Interviewer: An arginine on one of the target's helices lies against two phenylalanines of the binder. What are these proteins?

The target is a 3-dehydroquinate synthase from Lentisphaerota: MTCQEPETALYLLKEEFCLMNTLTVELGERSYPIVLGDMRECAAMLAEKLSGRSALIVTDENVEQAGHLERLQQALAENDFTDFHALILPPGEEHKNLVTVEQIARTAVSAGLNRRSVMVALSGGVVGDMTGFASAVYMRGIEFIQLPTTLLAAVDSSVGGKTGADLPEGKNLIGAFHQPQLVALDMAVLATLPECEWRNGLAEVVKYGMIMDEKFLSLLEKNTGKLNSFDPDFYCGIIRRCCECKAEVVAGDECEKGRRAILNYGHTVGHAVEKLSNFTLPHGQAVAIGMAAAARLAVKMNMLNAAVEERQNQLLKALKLPTLLPQASNINSIIQTMHSDKKNSNNSITMVLPTAAGAVEVVRNIDEKLLAAALEELLQP

The starting design is a 64-residue minibinder: GARVIPFTPENLEAYQKIFNEFEKFKAKLLEVPDDDREKREELMQDFQKKHRELGEKLEEAVRQ

Modelled complex:
């Protein structure tokens, strides 16, 4: 089980690993590859980059119980790289905090990591963000590598260099922009991914179609059966396109001072709904609801054709993602929560709104009465 | 809580067995119809049981 484009492997003039699917996040001297392959291919690239250096692999209990830590360790040893330790953290957002980041750093000290050492995240976004942040501050910065193990991490959190942790006051309030040296996905890690985690990432997949690629949106619409089969081989092309989209946006706006904000489509209302659920609503469901709200508002503002809203919402429903607010939602509480969000000022709400399939705009000073009306239409009976 | 595990090259055969069991699981998974969630869960549970048994032996050996 290898690269999904075997015919391209036959014209060897352009690629050293012609069965691997590779793209680049273009950041000049800080550019890095994103590689989609299998565990042995990922480990070979890792071992080459880590030759003569030591590493700390950081993962969680779910990934280890799925066998992926041992698979990585074996594959690294096959490539004559054995100078590594592993740290297995408890899973879950409740552990995404500075105490855990400190524990990663202290483990690095105990394992003897120096300035040339590398931290490796074999994980979803929670451990990936914390490992990246630990690497950003350990000895005033060491290199790190992302090996995503969830669909959400593969298409979103492992690319773009946002690292960090939560504070009691809110999610992702502490961190750093710190780019990895490599993002490598063993496609087979997705074989052990629970359905809820597939759904959790699919909202972000739909987001890329809506924000910047109408042809990708159409591809998703035509392939909902294959998307719902959770076949990693089919998903290789899906993930690649998502990574290309994000890499393009990151290359133009690494620190989110402008266009990178479009990646927040669905996240303004989504984050508020997620927070009001005390984070019991999965991220992907919250984002899907947020995209439905943004589209509903855009139609009310005469920014979006209602047919495009229907395309988005039919796709979300076909992927078993919600388009209505949670039961017993309070509109005023949602809007109040949006005002306190770190991405909005207390004086006004900024949202990313669609203008067409494949196009969005960042809209400041949202009319809150129109927003309330849009949210009312998403209430469950 | 958190666990720190050093890599032990002298136990490489144990890591290889876990890798091979995952490959067997993946091969069986490819034969299951997309909509047969019960069979997919059964295969996952079977693999997890084998991994747990092999992992316990590996952890004991590493502590030696």
């Amino acid at each position: 089980m290898t690269c999904q484009e075997p015919e391209t492997a036959l014209y060897l003039l352009k690629e050293e690993f012609c069965l691997m699917n590779t793209l680049t996040v273009e950041l000049g001297e800080r550019s890095y590859p994103i590689v989609l392959g299998d565990m042995r291919e990922c480990a070979a690239m890792l071992a080459e980059k880590l030759s003569g250096r030591s590493a700390l692999i950081v993962t969680d209990e779910n990934v280890e119980q799925a066998g992926h830590l041992e698979r990585l360790q074996q594959a690294l040893a096959e490539n004559d790289f054995t100078d590594f330790h592993a740290l297995i953290l408890p899973p879950g957002e409740e552990h995404k905090n500075l105490v855990t980041v400190e524990q990663i750093a202290r483990t690095a000290v105990s394992a003897g990591l120096n300035r040339r050492s590398v931290m490796v995240a074999l994980s979803g976004g929670v451990v990936g963000d914390m490992t990246g942040f630990a690497s950003a501050v350990y000895m005033r910065g060491i290199e790190f590598i992302q090996l995503p193990t969830t669909l959400l991490a593969a298409v979103d959190s492992s690319v773009g260099g946002k690292t960090g942790a939560d504070l009691p006051e809110g999610k992702n309030l502490i961190g750093a922009f710190h780019q990895p040296q490599l993002v490598a996905l063993d496609m087979a890690v997705l074989a052990t991914l629970p359905e809820c985690e597939w759904r959790n990432g699919l909202a972000e997949v739909v987001k890329y179609g809506m924000i910047m690629d109408e042809k990708f949106l159409s591809l998703l619409e035509k392939n909902t059966g294959k998307l719902n089969s959770f076949d990693p081989d089919f998903y290789c092309g899906i993930i690649r396109r998502c990574c290309e989209c994000k890499a393009e946006v990151v290359a133009g706006d690494e620190c989110e001072k402008g266009r990178r904000a479009i990646l927040n489509y669905g996240h303004t209302v989504g984050h508020a709904v997620e927070k009001l659920s005390n984070f019991t609503l999965p991220h992907g469901q919250a984002v899907a609801i947020g995209m439905a709200a943004a589209a509903r508002l855009a139609v009310k503002m005469n920014m979006l054709n209602a047919a495009v809203e229907e395309r988005q919402n039919q796709l979300l429903k076909a992927l078993k993602l919600p388009t209505l607010l949670p039961q017993a939602s309070n509109i005023n509480s949602i809007i109040q929560t949006m005002h306190s969000d770190k991405k909005n000022s207390n004086n006004s709400i900024t949202m990313v709104l669609p203008t067409a399939a494949g196009a969005v705009e960042v809209v400041r000073n949202i009319d809150e009465k129109l927003l309330a009306a849009a949210l009312e239409e998403l209430l469950q009976p | 809580g958190a666990r720190v595990i050093p890599f032990t090259p002298e136990n490489l055969e144990a890591y290889q067995k876990i890798f091979n069991e995952f490959e067997k699981f993946k091969a069986k998974l490819l034969e299951v119809p997309d909509d047969d969630r019960e069979k997919r869960e059964e295969l996952m549970q079977d693999f997890q049981k084998k991994h747990r048994e092999l992992g316990e032996k590996l952890e004991e050996a590493v502590r030696q």

Designer: That arginine is the target's R71, and the rings are F19 and F22 on the binder's first helix. A short binder strand pairs with the target's backbone at A86 and I88, and a second helix reaches the target around A66. All the structures and binding effects here are computed, not measured.

Interviewer: What does the mutation K26->Y do in the first helix?

Designer: It ranks higher and becomes the working design. The lysine only grazes the target's A188, whereas the tyrosine rests on both A188 and A191. Alanines leave room for a broad side chain, so the ring probably helps by covering that nonpolar surface.

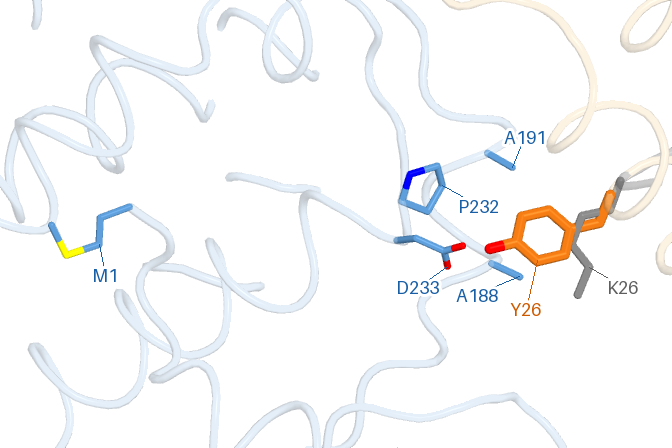
K26->Y near the target's A188 and A191, with the old side chain gray, the new one orange and target residues blue. Dashes in these pictures mark polar contacts in a single prediction; only those that persist from model to model count as bonds in the text.

Interviewer: And A2->Q, just before the binder's strand?

Designer: That is a predicted loss, so alanine stays. It brushes the target from L87 to P90 and at Q103, while glutamine packs against L87 and Q103. The closer contact doesn't explain the drop.

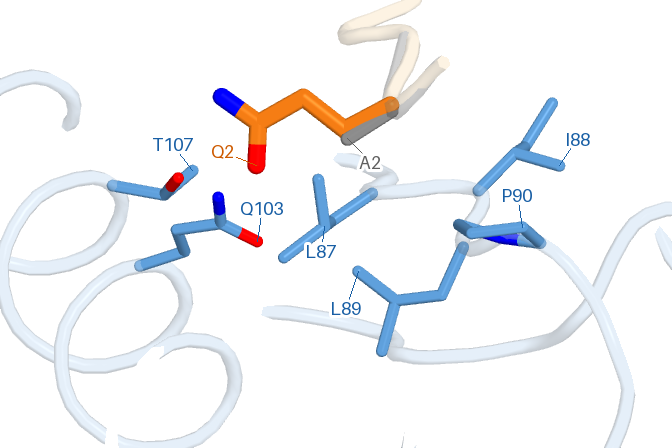
A2->Q beside the target's L87, P90 and Q103.

Interviewer: How does F7->T + Y26->M fare?

Designer: The mutant ranks far lower. In the loop after the binder's strand, F7 touches the target's Q73, A77, T82 and F84, and threonine keeps only the last two. Methionine still reaches the target's A188 and A191. Two rings go at once, so the cost can't be assigned to either.

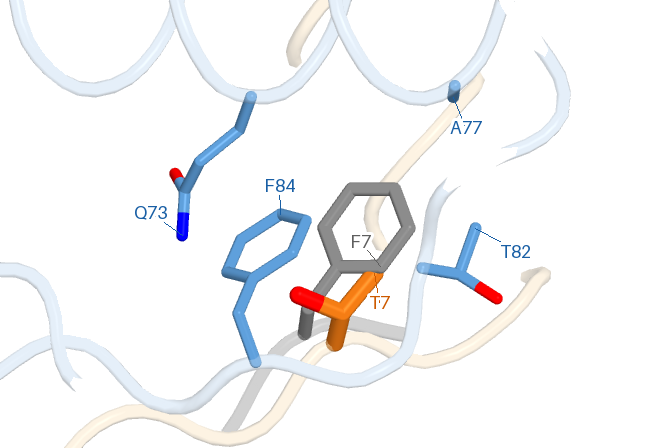
F7->T among the target's Q73, A77, T82 and F84.

Interviewer: What about A2->S + L12->V + Y15->D + L29->F?

Designer: The ranking is essentially unchanged, and the working design stands. Serine hydrogen-bonds to the target's Q103. In the first helix, valine barely reaches the target, much like the leucine before it. Aspartate trades packing on the target's Q73 for a hydrogen bond, and phenylalanine extends from the target's A191 to P232. These mutations may each matter little, or they may cancel.

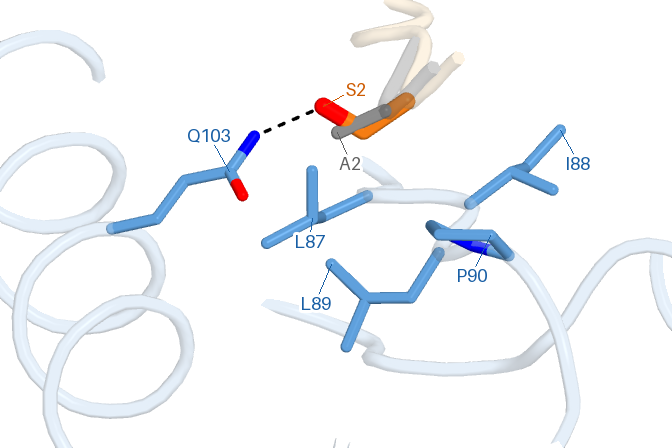
A2->S near the target's L89 and Q103.

Interviewer: Take R3->I + Y26->Q + R37->V + H51->A.

Designer: It brings a large predicted loss, with no reliable placement of the binder. In the working design, R3 on the strand and R37 on the second helix form salt bridges with the target's E64 and E195, and H51 hydrogen-bonds to the target's E70 and Q65 backbone. Removing those side chains along with the Y26 ring plausibly takes away too many anchors.

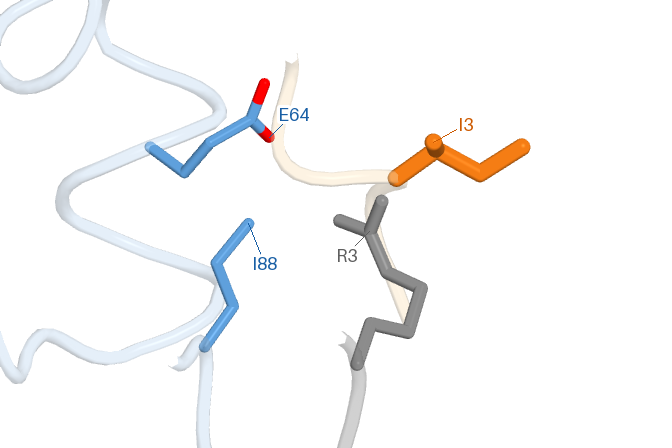
R3->I by the target's E64 and I88, with the mutant laid onto the earlier pose.

Interviewer: Suppose we make L29->F + L30->F, both in the first helix?

Designer: That ranks much lower. F29 keeps the target's A191 and adds T192. L30 only skims the target around P232, but F30 meets the target's L13, K14 and A191. The binder shifts, and its Y15 and Q16 lose their packing on the target's Q74. Since L29->F appears in the earlier neutral mutant, bulk at 30, or the two rings together, is the likelier problem.

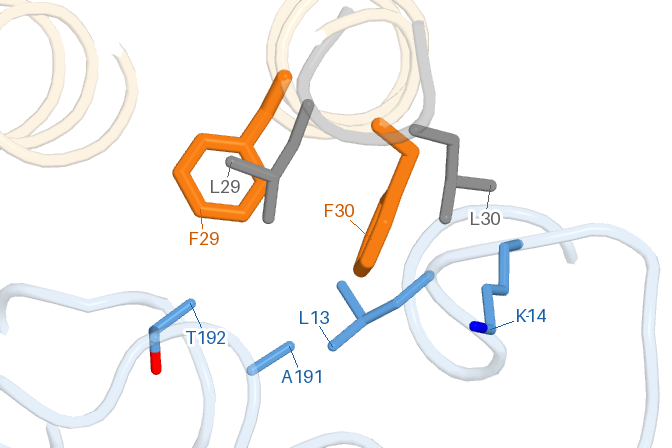
L29->F + L30->F near the target's L13, K14, A191 and T192, with the old binder laid onto the new pose.

Interviewer: What happens with F22->W?

Designer: It ranks lower. Tryptophan keeps phenylalanine's contacts with the target's H68, R71 and A188, and adds a hydrogen bond to the A66 backbone. However, the binder's Y15 comes away from the target's E70 and Q74, and its F19 from M39. The larger ring may be nudging the helix off its other contacts.

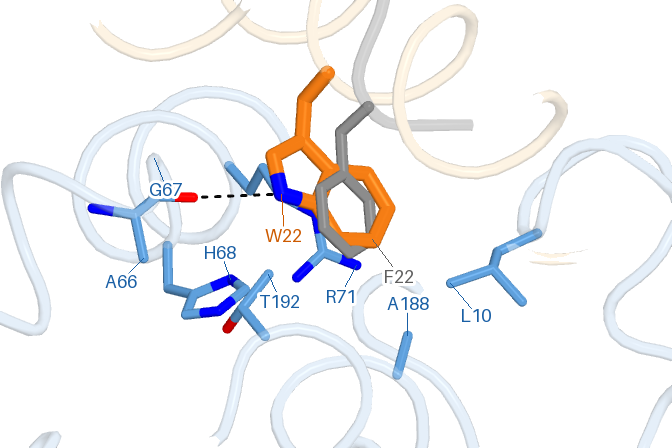
F22->W among the target's A66, H68, R71 and A188.

Interviewer: And F19->Y, one helical turn back?

Designer: The prediction hardly moves, so F19 stays. Both rings lie against the target's M39, R40, R71 and Q74. Long side chains like these offer carbon surface for a ring to rest on, and the added hydroxyl seems to be simply tolerated.

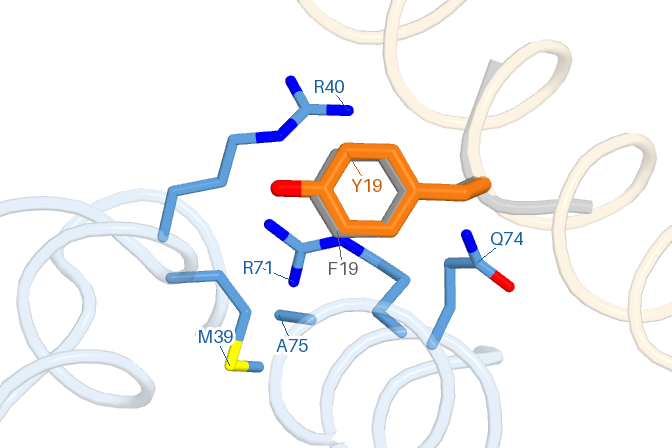
F19->Y against the target's M39, R40, R71 and Q74.

Interviewer: Where does A2->Q + Y15->L + F19->W + D34->I land?

Designer: It gives a predicted gain, and all four mutations enter the working design. In the loop between the binder's helices, D34 touches the target's S229 and pairs with K226, but sits near the like charge of D231. Isoleucine packs on the target's W198, N228 and S229, and forms a backbone hydrogen bond with N228. W19 keeps the old ring's partners, L15 keeps the target's E70 and Q74, and Q2 meets its T107.

The pose shifts too, bringing the binder's F22 and L29 onto the target's T192, and L30 onto F230. The new hydrophobic contact at 34 is an appealing explanation, but this mutant doesn't isolate it, and A2->Q alone ranks lower.

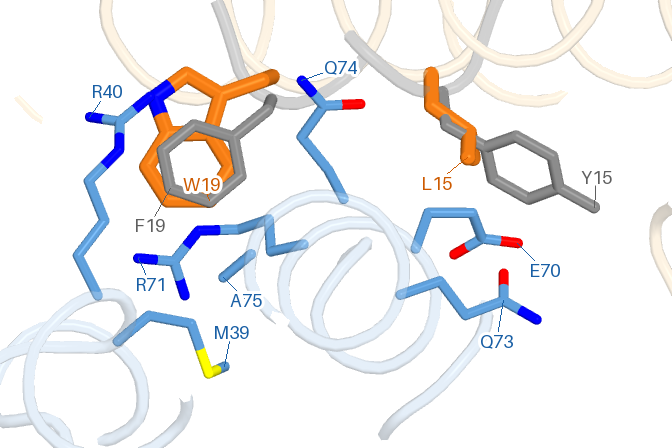
F19->W + Y15->L along the target's M39, R40, E70, R71 and Q74.

Interviewer: What comes of F7->L + R37->D?

Designer: It ranks about level and isn't carried forward. Leucine keeps the target's T82 but loses A77 and F84, and aspartate turns the salt bridge with the target's E195 into a like-charge encounter. Both look unfavorable, so the contacts don't account for the result. Neither F7 nor R37 appears indispensable here.

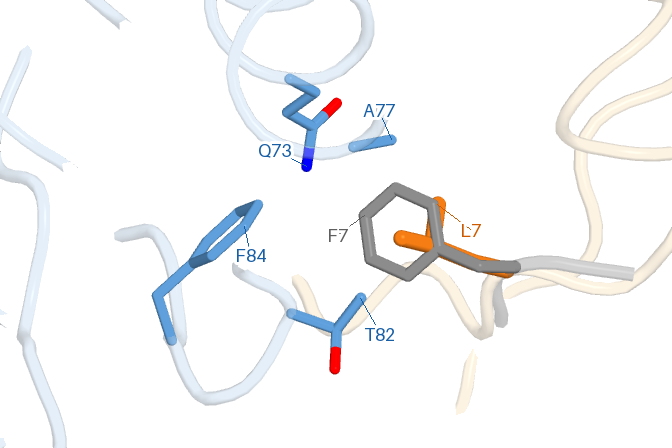
F7->L near the target's A77, T82 and F84.

Interviewer: How about I34->D + K49->E?

Designer: The predicted loss is large. Aspartate retains only the target's S229, giving up W198 and N228, and the binder's L29 and L30 lose the target's T192 and F230. Position 49, on the second helix, has no lasting contact either way. That points toward position 34, though the charge reversal at 49 could contribute.

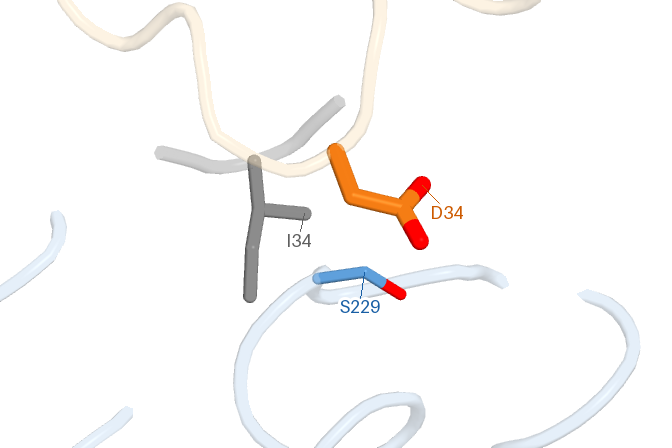
I34->D beside the target's S229, with the old binder laid onto the new pose.

Interviewer: And F22->Y + Y26->R + L29->Y + D35->M?

Designer: This mutant ranks far lower, and its binding pose can't be trusted. The binder's F22, Y26 and L29 normally share the target's A188, A191 and T192, while D35 in the loop forms a salt bridge with the target's K320. Putting hydroxyls and a charge on that largely nonpolar patch probably suits it poorly, but no single mutation can be blamed.

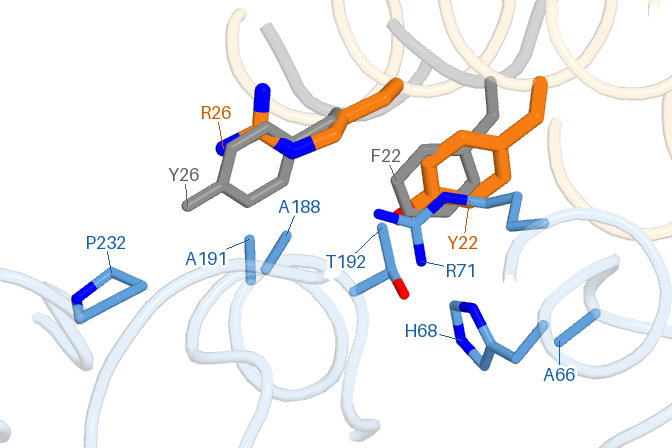
F22->Y + Y26->R by the target's H68, R71, A188, A191 and T192.

Interviewer: What is the effect of P6->Q + N11->M?

Designer: It ranks higher, and both join the working design. Neither original residue holds a steady contact. Now Q6, on the strand, packs on the target's H85, while M11, in the first helix, just grazes its Q73. Backbone hydrogen bonds also form from the binder's R3 to the target's I88 and from F7 to F84, and W19 reaches the target's A75. Proline lacks a backbone NH and constrains a strand, so replacing it may ease the pairing, although the two mutations aren't separated.

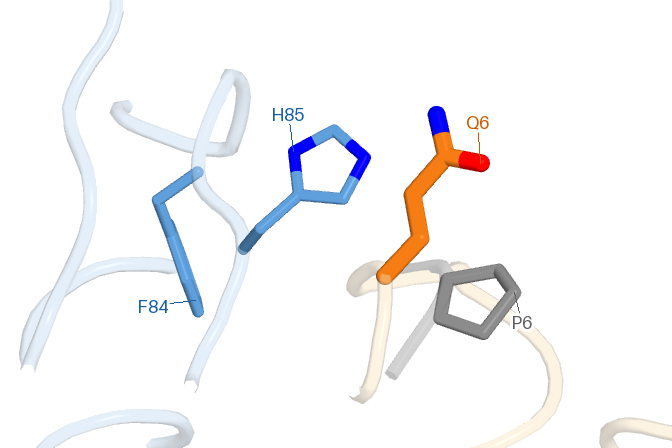
P6->Q next to the target's F84 and H85, with the old binder laid onto the new pose.

Interviewer: What of L15->N + F22->L + L30->Y + F47->R?

Designer: Together they make a large predicted loss. Asparagine keeps the target's Q74 but drops E70 and Q73. Leucine at 22 keeps R71 and adds G67 on the target, but loses H68, A188 and T192. On the second helix, F47 lies on the target's A66 and G67, which arginine scarcely reaches. Y30 adds the target's A191 while Y26 loses it. Thinner packing in several places is a plausible cause.

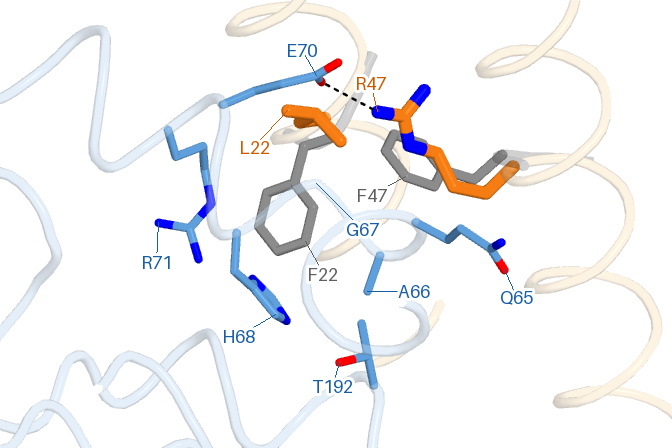
F22->L + F47->R around the target's A66, G67, H68, R71 and T192.

Interviewer: And I34->K?

Designer: It ranks far lower. Lysine gains a salt bridge with the target's D231 and keeps S229, but leaves W198 and N228. The binder's F22 and L29 also lose the target's T192, and W19 loses A75. With the aspartate result, this suggests that the spot prefers a hydrophobic side chain to either charge.

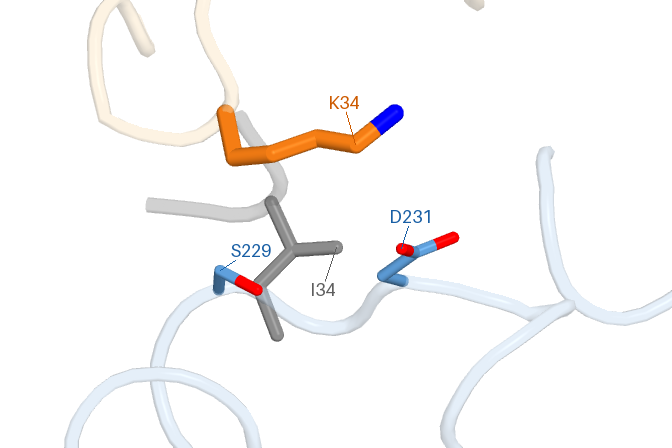
I34->K near the target's S229 and D231, with the old binder laid onto the new pose.

Interviewer: Which design comes out best overall?

Designer: The one carrying A2->Q + P6->Q + N11->M + Y15->L + K26->Y + F19->W + D34->I. It ranks far higher than the start, and its interface is predicted with confidence.

Its sequence is: GQRVIQFTPEMLEALQKIWNEFEKFYAKLLEVPIDDREKREELMQDFQKKHRELGEKLEEAVRQ

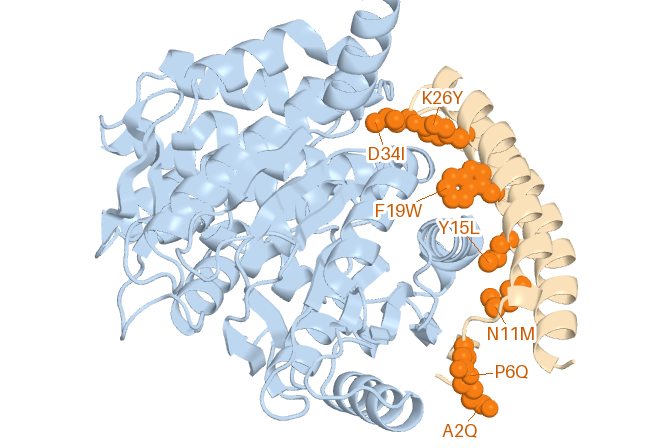
The final complex, with the target pale blue, the binder pale orange and the side chains that differ from the start as orange spheres.

Interviewer: So what does this target want from a binder?

Designer: The predictions favor a first helix with a nonpolar, ring-rich face: an aromatic at 19 against the target's M39, R40 and R71, phenylalanine rather than tryptophan at 22, and tyrosine rather than lysine at 26 over its A188 and A191. They also favor isoleucine at 34 against the target's W198. With less certainty, they favor a proline-free strand paired along the target's F84 to I88, leucine at 30, and keeping the binder's R3, F47 and H51.

They argue against a charge at 34, extra bulk at 22 or 30, and removing several anchors together. A new hydrogen bond or salt bridge is not expected to help much when it costs the packing around it.